Nanobody designs against a Lactobacillus RelE/ParE family toxin

The target is a type II toxin-antitoxin system RelE/ParE family toxin from Lactobacillus.

Target sequence: MTKKVIFEYYDEKEFKNFLYSLPNKEAAKLLVTINKISEYGLLIAQEQQWVKKLENNLFEIRSIYGSDITRALYFHKSGKYYVITHGFKKKKQKTPDFEKDHAKNIRKRVLKRNKNEN

Starting nanobody, numbered sequentially along the chain: QVQLQESGGGLVQAGGSLRLSCAASGSISGFLFTGWYRQAPGKQRELVAVIIVDDTDYADSVKGRFTISRDNAKNTVYLQMDSLRPEDTAVYYCNAYDKENLLIPYWGQGTQVTVSS

The predicted pose of the binder on its target:
Amino acid sequence: MTKKVIFEYYDEKEFKNFLYSLPNKEAAKLLVTINKISEYGLLIAQEQQWVKKLENNLFEIRSIYGSDITRALYFHKSGKYYVITHGFKKKKQKTPDFEKDHAKNIRKRVLKRNKNEN
Amino acid sequence: QVQLQESGGGLVQAGGSLRLSCAASGSISGFLFTGWYRQAPGKQRELVAVIIVDDTDYADSVKGRFTISRDNAKNTVYLQMDSLRPEDTAVYYCNAYDKENLLIPYWGQGTQVTVSS
Repeated sequence: MTKKVIFEYYDEKEFKNFLYSLPNKEAAKLLVTINKISEYGLLIAQEQQWVKKLENNLFEIRSIYGSDITRALYFHKSGKYYVITHGFKKKKQKTPDFEKDHAKNIRKRVLKRNKNEN
Repeated sequence: QVQLQESGGGLVQAGGSLRLSCAASGSISGFLFTGWYRQAPGKQRELVAVIIVDDTDYADSVKGRFTISRDNAKNTVYLQMDSLRPEDTAVYYCNAYDKENLLIPYWGQGTQVTVSS
């Protein structure tokens, strides 16, 4: 009935621009994957390899269409709420450190602001 | 404002067929339709069929029996359901995204499919 995971986007405009930069096929696949995670929850998402844990409270949504690999990073904010930091296309197996660092900086800002509520 | 409208549900005997349709109501142009989901009473909503532009995929439970298709001229997506079984009884929902705002999924109100033995 209700979604098990609720995704928020740190920067909706930037994430939309990322989606528009992709061919429709790749964008649709990523959106379907995000929707499945929200509906089925993280336990099933891990079993199906739609997500992967990168480090404590940093995760990767994994979308593959043909040879194209699209990723979005996210972290847990509170309760059912998770924040997608950004998306990128991956040309190599390992997630680049600068993408992880970018997401960790966003996580730090969001969790500090949420705690202060100011 | 804009809503997806499913149609074509109903009561059918096991072994029968139904064709579901999903179309936009209101002033929306250019949907990115992605597929059909279903929810049986007391169960979690599950994916039935996916259509990504010209590629399709299906839940194992419906492969070979269900066919998803698109009519681009009408901006409509169909689910042809053949060899229906009582376990296919559920409310069926279509899912799509407005190409002008890809972050918000659109869901229809659902159409009931009831398969009796």

All structures and outcomes here are computed predictions, with nothing measured in a laboratory.

The first design combines D55→V in CDR2 with L102→M and L103→Y in CDR3. D55 hydrogen-bonds to target Y65, L102 rests against target L19, Y20 and L31, and L103 nestles among target Y9, E12, F15 and K16. Predicted binding is greatly reduced. No reliable pose emerges, and no single substitution can be blamed.

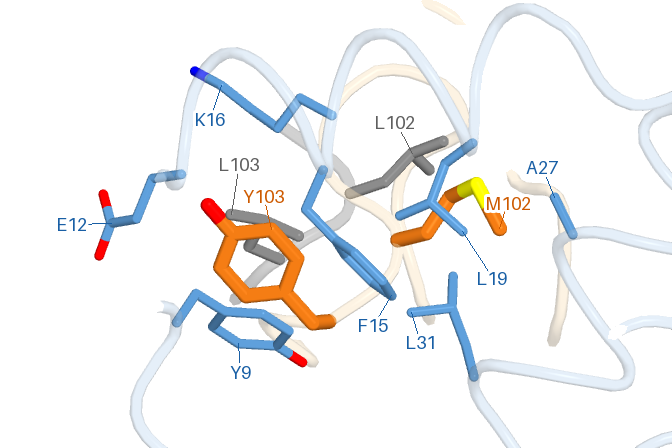
L103→Y and L102→M laid onto the earlier pose near target Y9, F15, L19 and L31, with old side chains gray, new ones orange and target residues blue. Here and below, any dashes link polar atoms that lie close in one sampled model; a bond that most other predictions lack is treated as absent in the text.

Next comes F33→Y in CDR1, where the phenylalanine has no consistent contact. It is predicted to be harmless, and the starting nanobody remains the working design. Y33 touches target V32, while binder T34 loses that contact and binder W107 leaves target N35, so gains and losses may cancel.

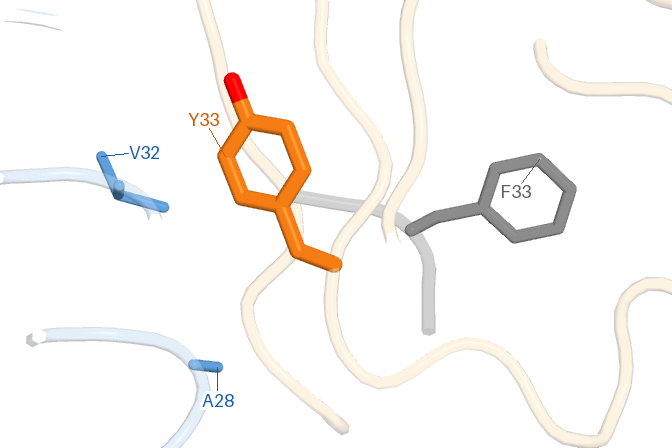
F33→Y beside target A28 and V32.

L103→F alone replaces the leucine lying among target Y9, E12, F15 and K16. It underperforms badly in silico. The complex cannot be placed with confidence, suggesting that this site suits a branched aliphatic side chain better than a larger, flat ring.

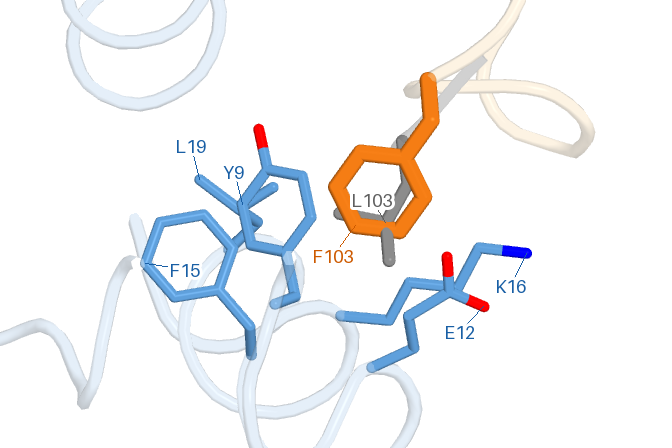
L103→F with target Y9, E12, F15, K16 and L19.

D55→T, Y97→F and L102→H come together. D55 bonds to target Y65, Y97 in CDR3 touches target L31 and hydrogen-bonds to its backbone, and L102 meets target L19, Y20 and L31. The set is predicted to be very harmful. Without a dependable pose, the lost hydroxyl, lost charge and polar histidine all remain suspects.

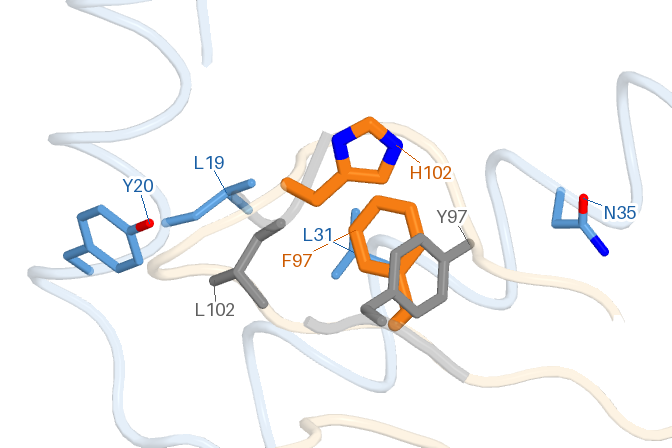
L102→H and Y97→F laid onto the earlier pose near target L19, Y20, L31 and N35.

Another design joins L32→G, K99→R and L103→Y. L32 in CDR1 touches target A28, K99 in CDR3 makes a backbone hydrogen bond to target Y20, and L103 occupies the site by target F15. Predicted binding is sharply reduced. In a shifted pose, G32 only grazes the target, R99 bonds to target L19, L22 and N24, and Y103 bonds to target K3 and E12 but leaves F15 and K16. New polar contacts apparently cannot replace the lost hydrophobic fit.

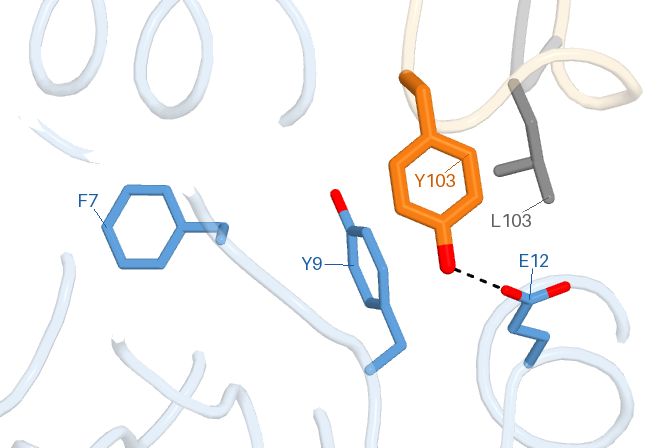
L103→Y near target F7, Y9 and E12, with the old binder laid onto the new pose.

I52→V shortens a CDR2 side chain that touches target K25, A28, K29 and Y65. This design underperforms in silico. V52 reaches only target K25, and binder D55 loses its hydrogen bond to target Y65, so isoleucine's extra carbon probably helps seat the loop.

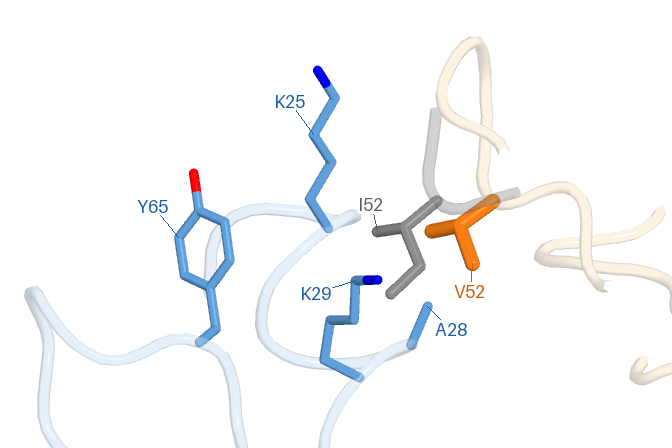
I52→V with target K25, A28, K29 and Y65.

V53→E changes the neighbouring valine, which leans on target K25. It is predicted to be helpful and enters the working design. E53 keeps that contact, while binder D55 gains a salt bridge to the same lysine. A more acidic loop plausibly suits this positive patch, although E53 forms no salt bridge itself.

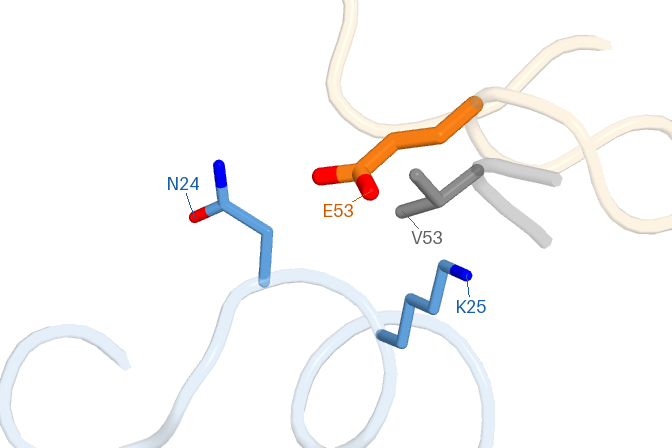
V53→E beside target N24 and K25.

D55→G removes the side chain that now pairs with target K25 and hydrogen-bonds to target Y65. Predicted binding is much reduced. The pose moves, G55 merely brushes target N24, and binder D54 also loses its salt bridge to target K25. The aspartate seems to anchor CDR2.

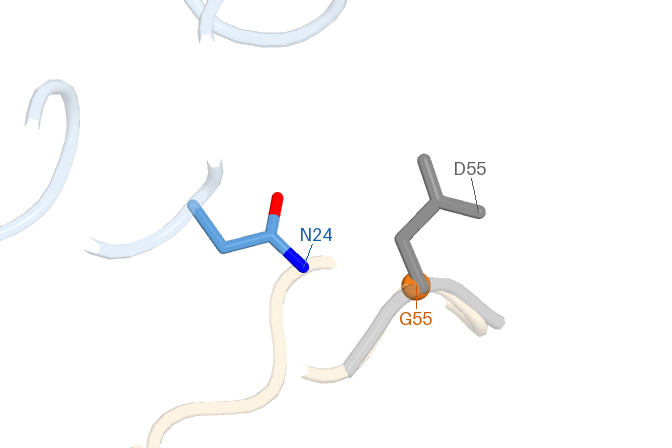
D55→G near target N24, with the old binder laid onto the new pose.

D55→T replaces the same partner of target K25 and Y65 with a small polar residue. The effect is predicted to be harmful, though less so than with glycine. T55 hardly reaches either target residue, so a hydroxyl appears a poor stand-in for the carboxylate.

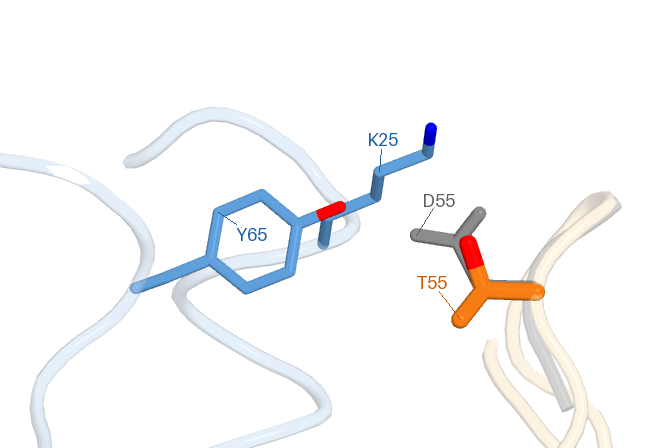
D55→T with target K25 and Y65.

P105→D changes a CDR3 proline that has no lasting contact. It outperforms the working design in silico and is kept. D105 forms a salt bridge with target K3, and binder N101 meets target K16, although binder D54 loses its bridge to target K25. Either the added charge or a freer backbone could explain the gain.

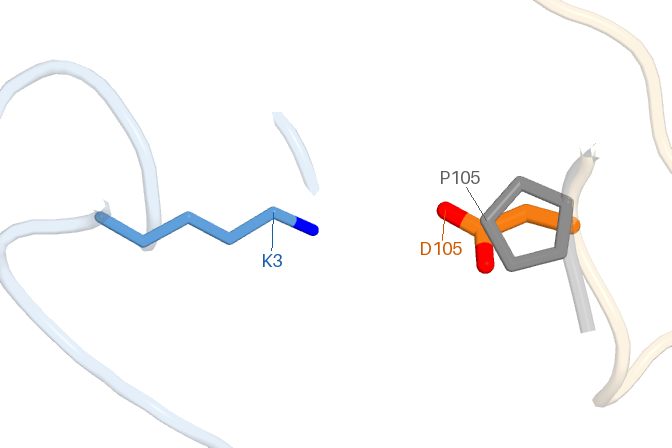
P105→D beside target K3.

F33→Y, Y97→A and I104→R are made together. F33 and the CDR3 residue I104 have no regular contacts, while Y97 touches target L31 and bonds to its backbone. Predicted binding is improved, and all three carry forward. Y33 now lies against target A28, L31 and V32 and hydrogen-bonds to target N35, whereas A97 and R104 make no persistent contact. Since F33→Y was neutral earlier, trimming Y97 may make room for it, but no substitution is isolated here.

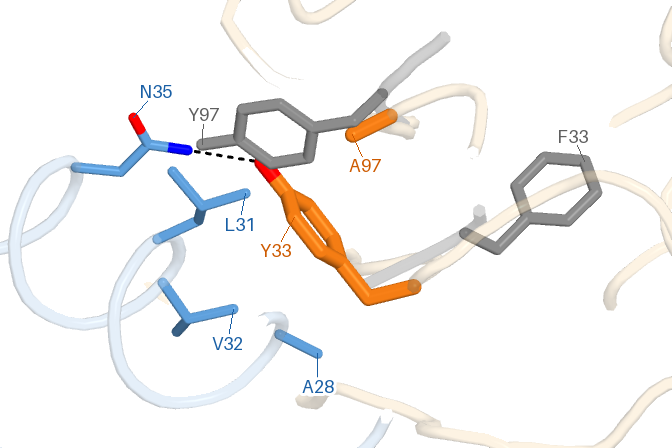
F33→Y and Y97→A with target A28, L31, V32 and N35.

G30→S adds a side chain at a CDR1 position with no regular target contact. Predicted binding is unchanged, and the working design keeps glycine. S30 also stays clear of the target, which probably explains the indifference.

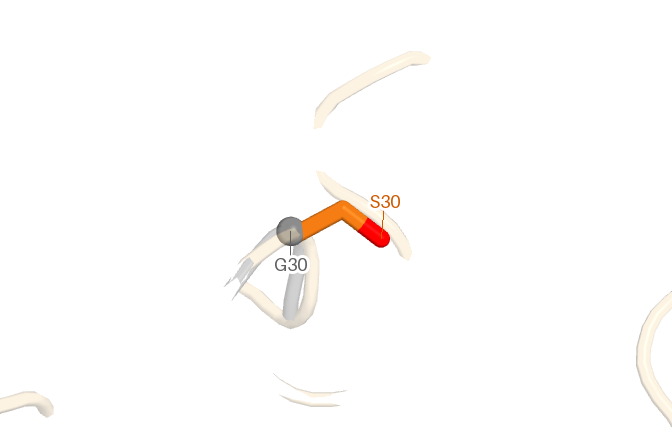
G30→S, with no target residue close enough to draw.

The next design has E53→Y, D55→E and K99→Y. E53 touches target K25, D55 engages target K25 and Y65, and the K99 backbone bonds to target Y20. It underperforms by a wide margin in silico. Yet E55 retains the salt bridge and hydrogen bond, Y99 keeps the backbone bond, and both tyrosines reach target N24. Binder L32 loses target A27, but the contacts hardly explain so large a drop.

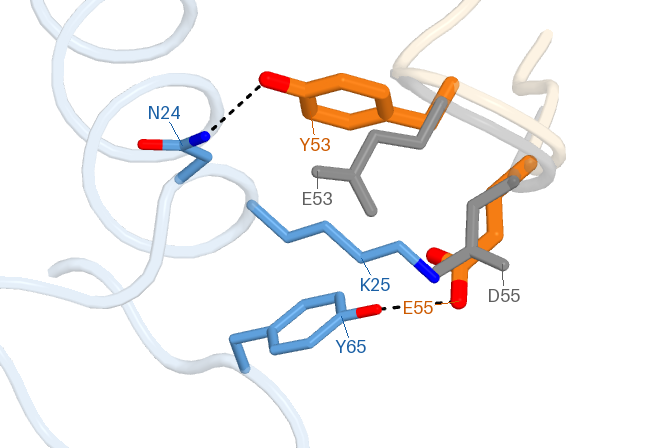
D55→E and E53→Y with target N24, K25 and Y65.

Y33→V removes the ring that covers target A28, L31 and V32 and bonds to target N35. This is predicted to be harmful. V33 retains only target V32, probably lacking both the reach and the polar tip that the site rewards.

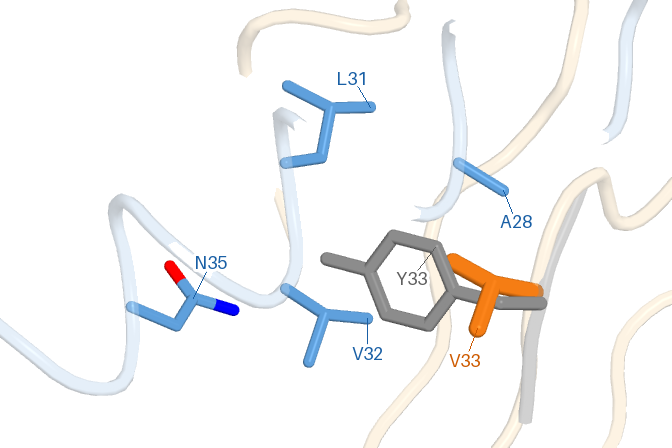
Y33→V with target A28, L31, V32 and N35.

Y33→D, D55→Y and K99→H alter the residues that hydrogen-bond to target N35, Y65 and Y20, respectively. Predicted binding is severely reduced. No trustworthy pose results. Placing a charge against a hydrophobic patch and removing a partner of target K25 could both contribute.

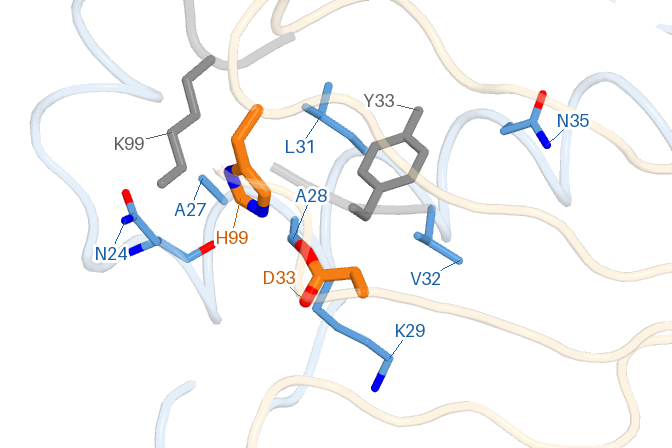
Y33→D and K99→H near target N24, A28, L31, V32 and N35.

D54→F, L103→Y and D105→Q follow. D54 again forms a salt bridge with target K25, L103 sits by target Y9, E12, F15 and K16, and D105 now hydrogen-bonds to target N35. The combination is predicted to be strongly harmful. Q105 keeps its bond, but F54 finds no stable partner and Y103 loses target F15 and K16. This fits the earlier trouble with rings at 103, though losing two acids may matter too.

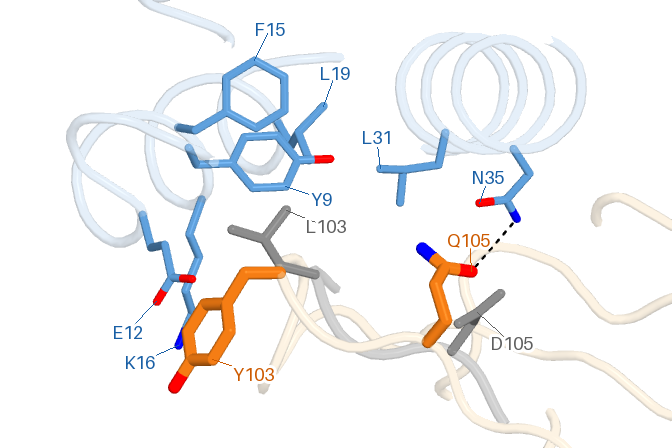
L103→Y and D105→Q with target Y9, E12, F15, K16 and N35.

E100→D shortens a CDR3 residue whose backbone hydrogen-bonds to target Y20. It is predicted to be harmless but is not adopted. D100 makes the same bond, which presumably depends little on side-chain length.

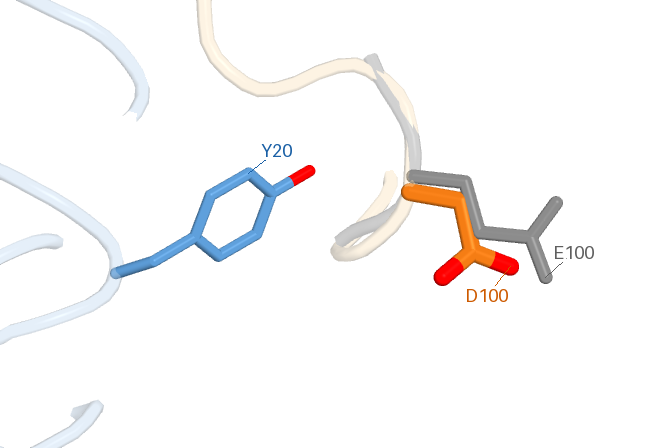
E100→D beside target Y20.

Y33→L replaces the tyrosine spanning target A28, L31, V32 and N35. It underperforms heavily in silico. L33 holds no consistent contact, and binder Y37 takes over from D105 in bonding to target N35. As with valine, hydrophobicity alone seems insufficient here.

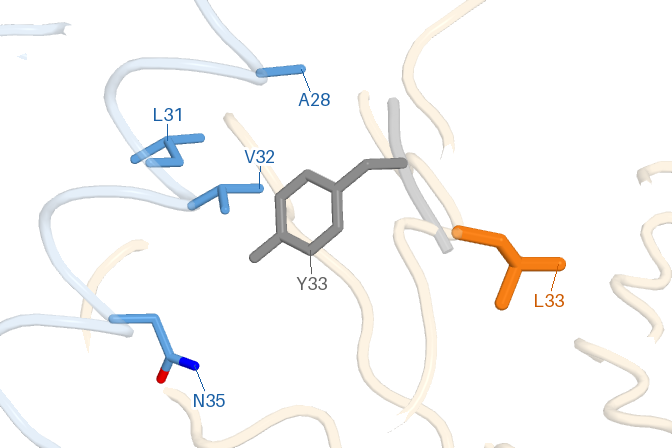
Y33→L with target A28, L31, V32 and N35.

The best design overall carries F33→Y, V53→E, Y97→A, I104→R and P105→D. It far outperforms the starting nanobody in silico, with a confidently modelled interface.

Final sequence: QVQLQESGGGLVQAGGSLRLSCAASGSISGFLYTGWYRQAPGKQRELVAVIIEDDTDYADSVKGRFTISRDNAKNTVYLQMDSLRPEDTAVYYCNAADKENLLRDYWGQGTQVTVSS

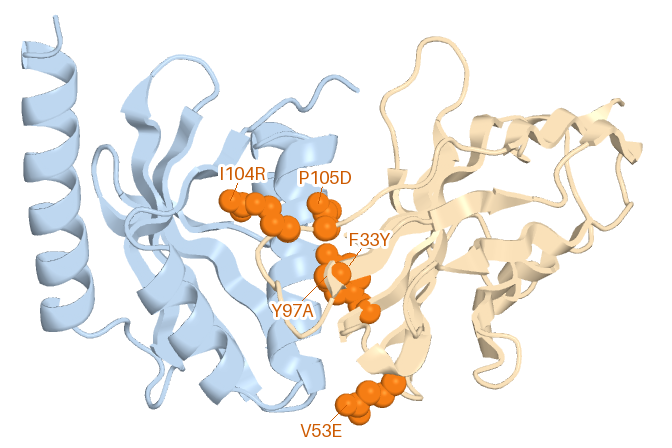
The final complex, with the target pale blue, the binder pale orange and side chains that differ from the start as orange spheres.

For this target, the predictions favor a close hydrophobic fit beside an acidic CDR2. They favor leucine at binder 103 for the site around target Y9 and F15, isoleucine at 52 against target K25 and A28, and, alongside A97, tyrosine at 33 to cover target A28, L31 and V32 and bond to N35. Binder E53, D54 and D55 surround target K25, with D55 also holding target Y65, and aspartate is preferred to proline at 105.

Binder L32 and L102 add hydrophobic contacts but were changed only in combinations. Framework residues Q44 to L47, never varied, meet target K36, E39 and Y40, while the backbone at binder 99 and 100 holds target Y20. Serine at 30 and aspartate at 100 are tolerated. The predictions argue against aromatic rings at 103, aliphatic replacements for Y33, shortening I52 and removing the carboxylate at 55.